Biochemist: This site on a bacterial FadR family transcriptional regulator mixes greasy helical side chains with charged and amide groups. How does a minibinder cover the former while satisfying the latter?

The target: MSIKSIQKNNIVNSVFEQMNEHIRSGYWEVGSKIPSEIQLCEMFQVSRVSVRSAIQKLRDMGIVTTHQGRGTFVAEVPNEFTFFDSGPIMRLSEKQFLDMMDFRLTVELKCLELAAQHASDEDFQSLENILNTMINNKNNYKKYTEADFEFHLAIAKASKNDVFYSVTKGIKELYYFYLEELNRVFGVTLESIEVHINIFRALQNRNSDAAQEIIKESMKENVVKMKQHLSSNK

The starting binder: MSFFKPFSPEIEKALDKLKKKMKEEAGVKMSDDVLSFFLRAWAYNLMEQYGMSDEELVKEIEDYKKGDSEKLRSIFRE

Here is the predicted structure of the unmutated complex.
């Protein structure tokens, strides 16, 4: 039995997250050289093994590129995500937006149907608590988006289909980017809050048709708004 | 019934009066149920954020109710 193995993994993940944040924030600019392994060890006060492991994770994800003898550089932002790994933090393309919409219109509609049939009182308590968090973070789109994702994940859990829950949880980063793009571009609106409350009420009333129609209409509005947004930026 | 921590009858009454004034004077278009849900979440946050007693929360709700349309709408902006 070894507690050290678990502790080492936490250190590597912490270094990875901090390095990723430096890249995402632009502190380390696209195309620039990041600090050497030795410098990173000093900065983070961690072993070379931990730094190498964190850099390897960033490299595997395409976030950095290592050129032998010249160092490690921040890579160009990739144009696509993978479904089953944490993707780099980047802007959602129009294609990725539309692909996520197809996922929601297929998987989420079925989750709503099943949740209307099978949700427990504990599931409704979870959804209500998440709604409270959404309402109280309407001025912080990042925190609102976190709760927004948790709302959809809680519906997948309430569906009692473990595969739908696992798939939704597994694409968290892509799903989060999808929601964050919507909330950043259009702002957190009272209409968005009302939509979520109305879905919750439809589920409480065991009315899957109503829940599904609410989300379909919201998605149609989001497509129109996104297309207008993209046209304005040409 | 809401799964939120229950409010006293005095708080519930104050929220209901605020809701009615918001619909009548501030042009709020939400359904009664949606607005009630929103106002309960808002009041719960006030109580937690500032450590208010029931009496202090009732007074705060009443002070908003005495305000003009801009004050009433500020509940949505925070």
């Amino acid at each position: 039995m070894s507690i050290k193995s678990i502790q080492k993994n936490n250190i590597v993940n912490s270094v990875f997250e901090q390095m990723n944040e430096h890249i995402r924030s632009g502190y380390w600019e696209v195309g620039s050289k990041i600090p050497s392994e030795i410098q990173l060890c000093e900065m983070f006060q961690v072993s070379r093994v931990s730094v190498r492991s964190a850099i390897q994770k960033l490299r595997d994800m395409g976030i950095v590129t290592t050129h032998q003898g010249r160092g490690t550089f921040v890579a160009e932002v990739p144009n696509e995500f993978t479904f089953f790994d944490s993707g780099p933090i980047m802007r959602l393309s129009e294609k990725q937006f539309l692909d996520m919409m197809d996922f929601r219109l297929t998987v989420e509609l079925k989750c709503l149907e099943l949740a209307a049939q099978h949700a427990s009182d504990e599931d409704f308590q979870s959804l209500e608590n998440i709604l409270n968090t959404m309402i109280n973070n309407k001025n912080n789109y990042k925190k609102y988006t976190e709760a927004d994702f948790e709302f959809h994940l809680a519906i997948a859990k309430a569906s009692k289909n473990d595969v739908f829950y696992s798939v939704t949880k597994g694409i968290k980063e892509l799903y989060y980017f999808y929601l964050e793009e919507l909330n950043r571009v259009f702002g957190v609106t009272l209409e968005s809050i009302e939509v979520h409350i109305n879905i919750f009420r439809a589920l409480q009333n065991r009315n899957s048709d109503a829940a599904q129609e609410i989300i379909k209409e919201s998605m149609k509005e989001n497509v129109v708004k996104m297309k207008q947004h993209l046209s304005s930026n040409k | 019934m809401s799964f939120f921590k229950p409010f006293s009858p005095e708080i519930e009454k104050a929220l209901d009066k605020l809701k009615k004034k918001m619909k009548e004077e501030a042009g709020v278009k939400m359904s009664d149920d949606v607005l009630s849900f929103f106002l309960r979440a808002w009041a719960y946050n006030l109580m937690e954020q500032y450590g208010m007693s029931d009496e202090e929360l009732v007074k705060e709700i009443e002070d908003y109710k005495k305000g003009d349309s801009e004050k009433l709408r500020s509940i949505f902006r925070e």

Structural biologist: Every structure and binding effect here is computed, not measured. The binder has 78 residues, so higher numbers belong to the target. Each variant is compared with the parent, the best design so far.

Biochemist: I'm tempted to drop N45D. Would I miss a better binder?

Structural biologist: No, predicted binding is about the same, so the parent stays. Asparagine and the similarly shaped aspartate both rest against target N136 from binder helix 2.

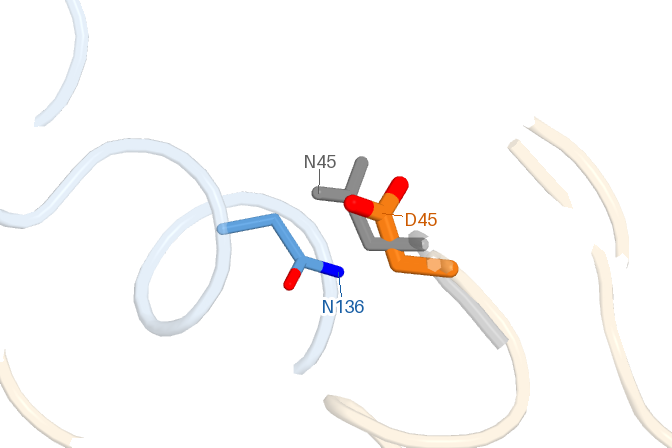
N45D beside target N136, with the old side chain gray, the new one orange and the target blue. Here and below, any dashes link polar atoms that lie close in one sampled model; a bond that most other predictions lack is treated as absent in the text.

Biochemist: True or false: N45I with E78Q weakens binding.

Structural biologist: True, predicted binding falls sharply. Isoleucine replaces a polar neighbor of target N136, while glutamine neutralizes the binder's last side chain, which grazes target K138 and N139. No reliable complex emerges to show which matters.

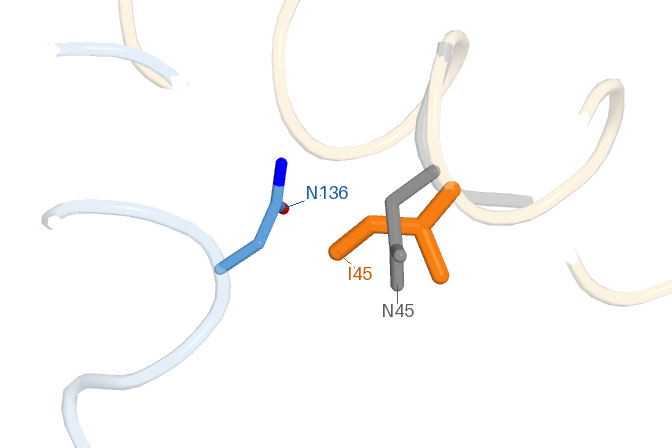
N45I near target N136, superimposed on the parent's pose.

Biochemist: Verdict on F3R with F37L?

Structural biologist: Highly detrimental in the prediction, with no dependable placement. In the parent, F3 on the opening loop lies against target F124, Q125 and E128, and F37 on helix 2 reaches L131, I135, I197 and F200. Losing both rings probably leaves hydrophobic surface poorly covered.

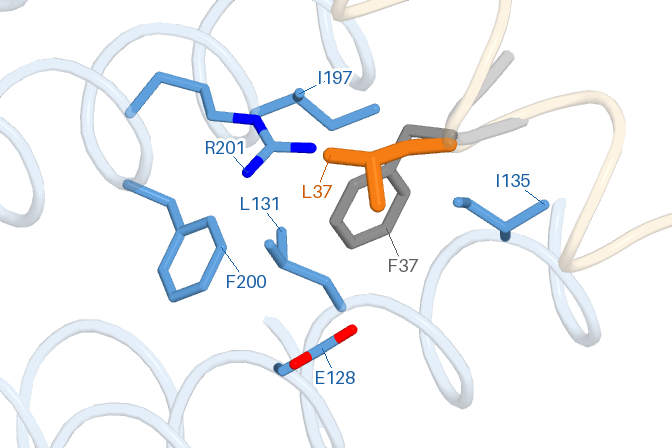
F37L among target E128, L131, I135, I197, F200 and R201.

Biochemist: What would you expect V34A with N45I to do to binding?

Structural biologist: Probably weaken it greatly, and the docking becomes uncertain. Alanine shortens a helix 2 side chain that touches target E194 and I197. N45I again puts hydrocarbon beside N136, which makes it a suspect, though it isn't isolated.

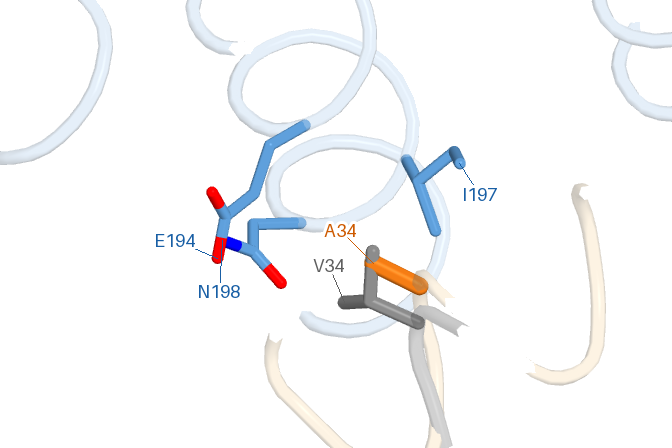
V34A near target E194, I197 and N198, superimposed on the parent's pose.

Biochemist: Would skipping F76A mean missing a better binder?

Structural biologist: No, drop it; predicted binding declines steeply, with no convincing pose. F76, on binder helix 4, leans on target L190. A methyl group probably cannot reach as far, and the ring may also support the binder's fold.

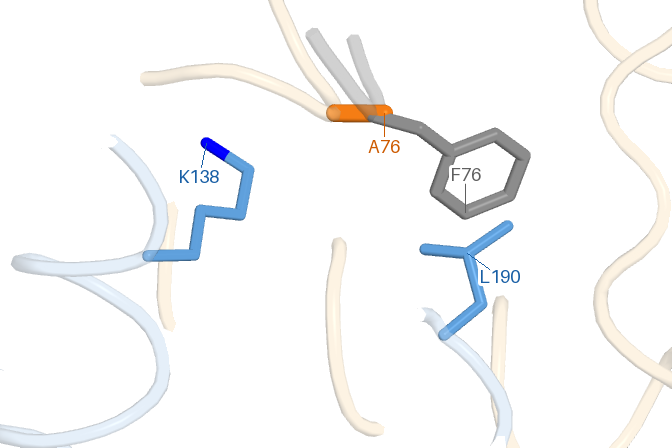
F76A near target K138 and L190.

Biochemist: True or false: F4T with N45I makes a weaker binder.

Structural biologist: True, much weaker as modelled, with no trustworthy arrangement. Threonine removes the loop's ring from target E128 and N132. That could cost packing, but N45I confounds the comparison. The starting design remains the parent.

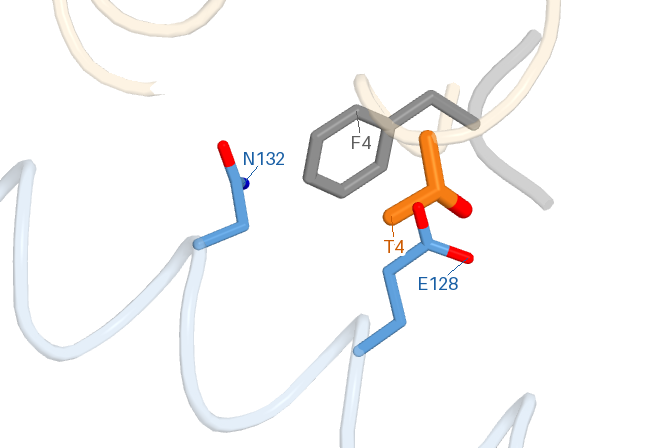
F4T near target E128 and N132, superimposed on the parent's pose.

Biochemist: Verdict on F3Y with A41S?

Structural biologist: Predicted to be beneficial, so both carry forward. Y3 keeps the phenylalanine's contacts and adds target D121. On helix 2, S41 still touches I135 but trades alanine's backbone hydrogen bond to N136 for a hydrogen bond to N132. Binder M1 also gains a backbone bond to R201. Hydroxyls plausibly suit these polar surroundings, though neither substitution earns sole credit.

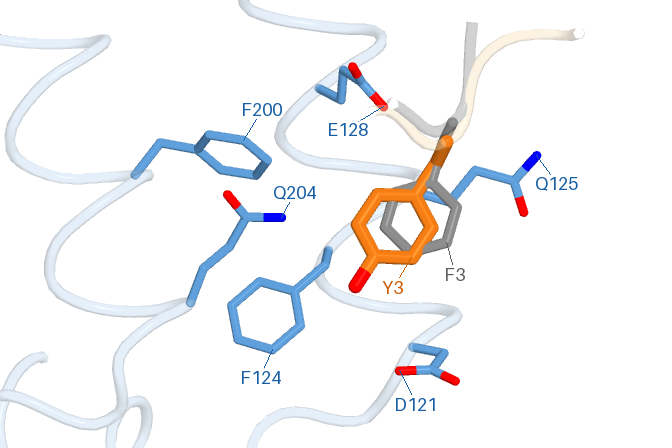
F3Y with target D121, F124, Q125, E128, F200 and Q204.

Biochemist: What should F37R with S41T do, if anything?

Structural biologist: Probably weaken binding severely. Arginine brings charge to the hydrophobic patch under F37, and threonine adds a methyl where serine bonds to target N132. I suspect the buried charge, but there is no reliable structure to judge from.

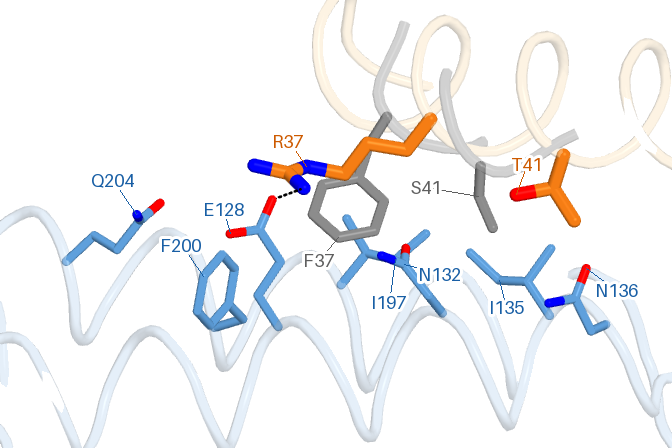
F37R and S41T with target E128, N132, I135, N136, I197 and F200.

Biochemist: Would I lose a better binder by dropping Y3F with E78Y?

Structural biologist: No, predicted binding declines. F3 retains the tyrosine's partners, and binder Y78 and F76 gain backbone hydrogen bonds to target K138, while M1 loses its bond to R201. Removing the hydroxyl or the terminal glutamate's charge may hurt, but the contacts don't settle it.

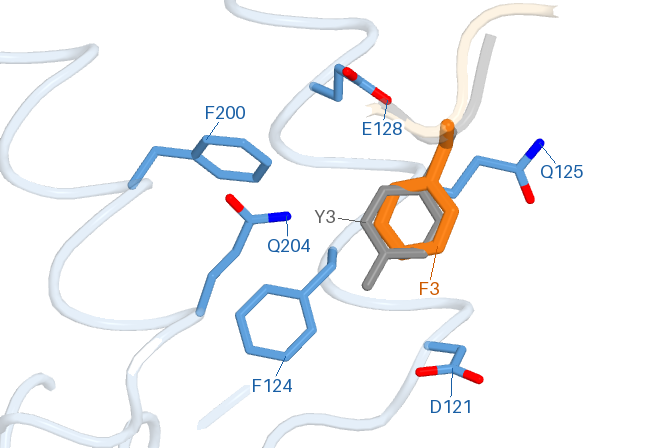
Y3F with target D121, F124, Q125, E128, F200 and Q204.

Biochemist: True or false: Y44R weakens binding.

Structural biologist: False, it is predicted to bind more strongly and becomes the parent. Y44, on helix 2, has no consistent target partner, and arginine only brushes N132, while M1's bond to R201 disappears. A charged side chain may suit this peripheral position, but the contacts don't explain the gain.

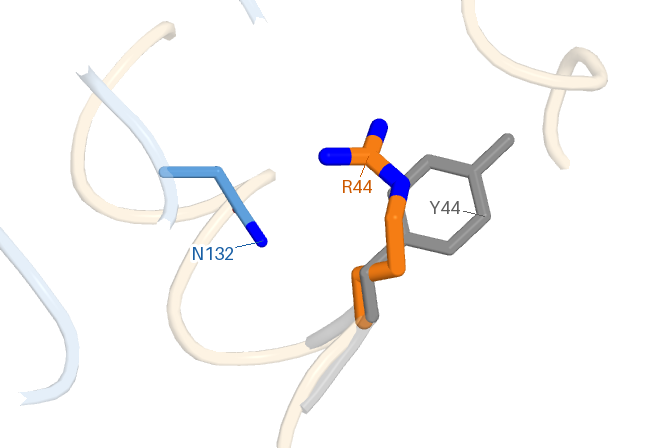
Y44R near target N132.

Biochemist: Verdict on S2A?

Structural biologist: Strongly detrimental, as computed. S2, in the opening loop, hydrogen-bonds to target E128, whereas alanine merely skims Q125. The backbone bonds from binder M1 to Q204 and Y3 to E128 vanish too, suggesting that one hydroxyl positions this whole segment.

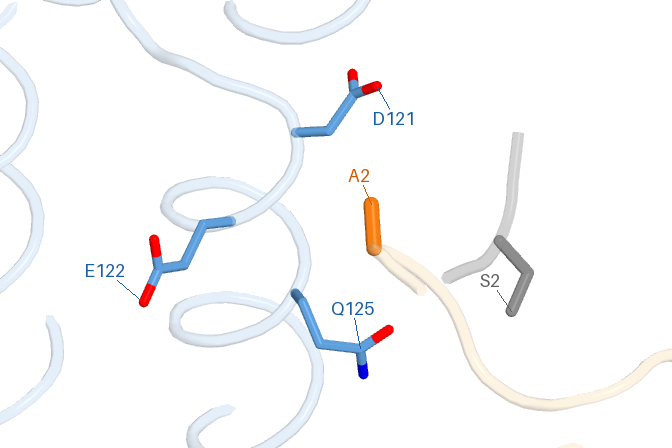
S2A near target D121, E122 and Q125, with the parent superimposed on the variant's pose.

Biochemist: What do you expect from F38Y with K65I?

Structural biologist: Probably stronger binding, and both enter the parent. On helix 2, Y38 keeps the ring's contacts with target I135, K138 and I193, reaches L190 and hydrogen-bonds to K138. Position 65, on helix 3, makes no persistent target contact with either side chain, but could act through the fold.

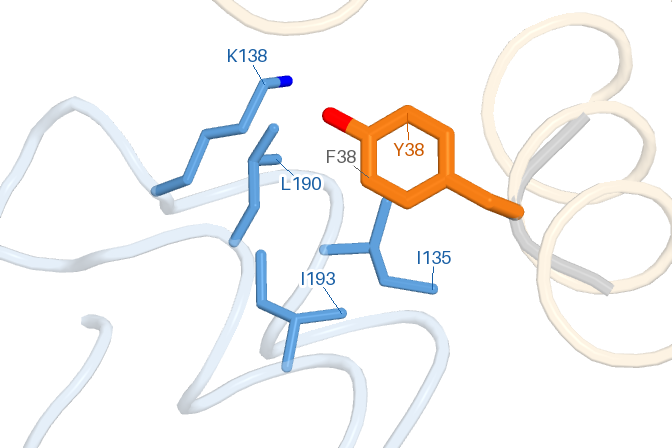
F38Y among target I135, K138, L190 and I193.

Biochemist: Suppose I drop V34A with E62R. Do I miss a better binder?

Structural biologist: No, expected binding is similar, so the parent stays. A34 still touches target E194 and I197, and position 62 on helix 3 stays out of the interface. New hydrogen bonds, from binder Y3 to D121 and S31 to E194, bring no net gain. Tolerance of alanine here points toward N45I in their earlier pairing, although the parent differs.

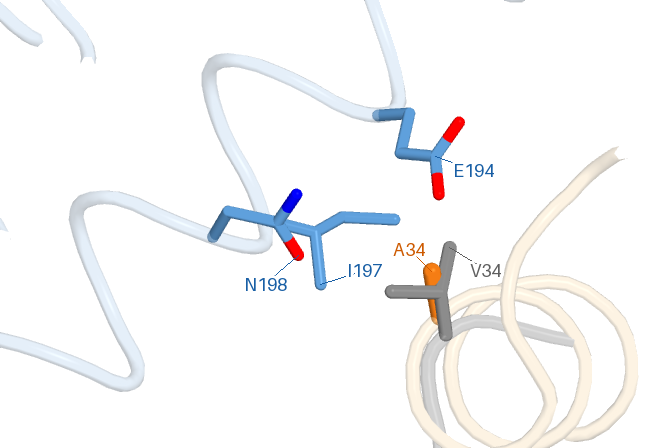
V34A near target E194, I197 and N198.

Biochemist: True or false: V34A with Y38F weakens binding.

Structural biologist: False; predicted binding barely shifts, and neither is kept. A34 holds valine's contacts. F38 gives up target L190 and the hydrogen bond to K138, and binder E78 loses its backbone bond there, while S31 gains bonds to E194. Either these changes offset each other, or Y38's hydroxyl matters less than its contacts suggest.

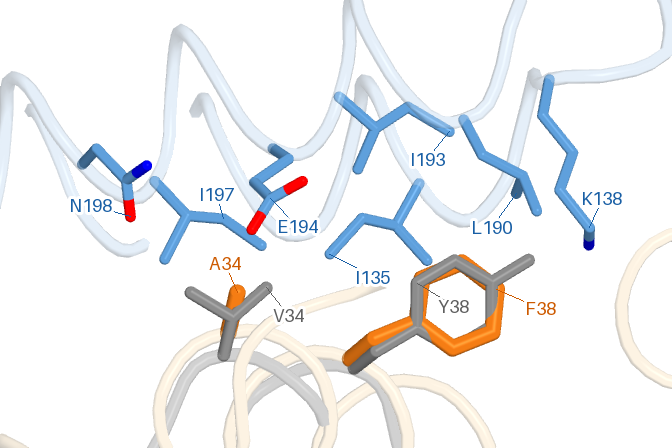
Y38F and V34A with target I135, K138, L190, I193, E194 and I197.

Biochemist: Verdict on M30L with F37N?

Structural biologist: Very detrimental by prediction, leaving no credible pose. Leucine reshapes a binder loop contact with target L190, and asparagine replaces the ring against L131, I135, I197 and F200. A small amide probably covers that patch badly. Every variant replacing F37 fares far worse, though each carries a second substitution.

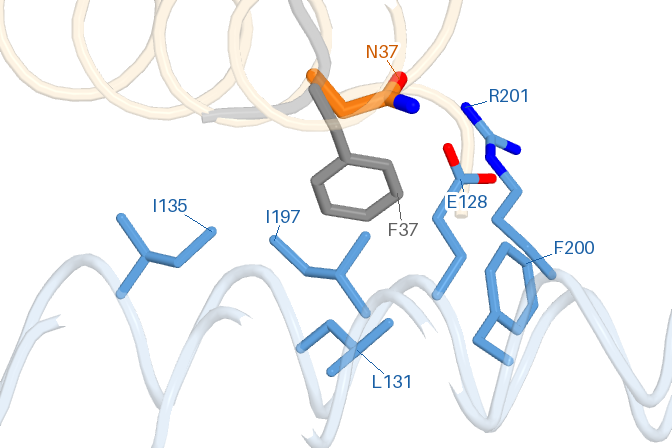
F37N among target E128, L131, I135, I197, F200 and R201, superimposed on the parent's pose.

Biochemist: Which design comes out best overall?

Structural biologist: The one carrying F3Y, F38Y, A41S, Y44R and K65I. It is predicted to bind far better than the start, with a confidently modelled interface.

Its sequence: MSYFKPFSPEIEKALDKLKKKMKEEAGVKMSDDVLSFYLRSWARNLMEQYGMSDEELVKEIEDYIKGDSEKLRSIFRE

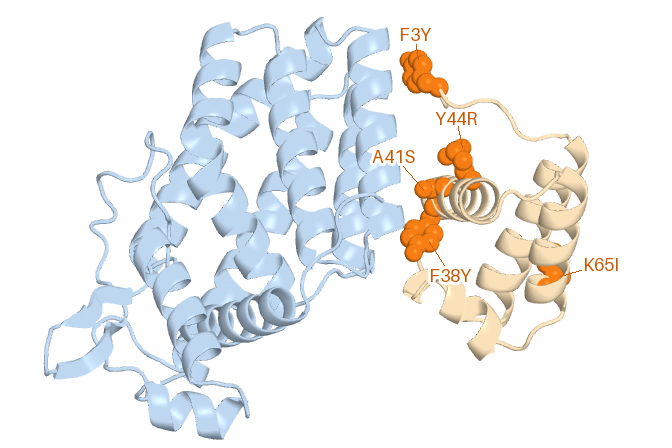
The final complex, with the target pale blue, the binder pale orange and side chains that differ from the start as orange spheres.

Biochemist: So what does this target want from a binder?

Structural biologist: The predictions favor aromatic rings over its hydrophobic surface: binder F37 against target L131, I135, I197 and F200, tyrosine or phenylalanine at 38 against I135 and I193, and F76 against L190. Position 34 appears to accept valine or alanine.

Around those, they favor polar partners: binder S2 for target E128, S41 for N132, and asparagine or aspartate at 45 for N136. They also prefer arginine to tyrosine at 44. The best design keeps rings at 3 and 4, plus a salt bridge from binder D33 to target R201 that no variant tests.

They argue most directly against alanine at 2 or 76. On the less certain evidence of paired substitutions, they also disfavor isoleucine at 45 and giving up the ring at 37.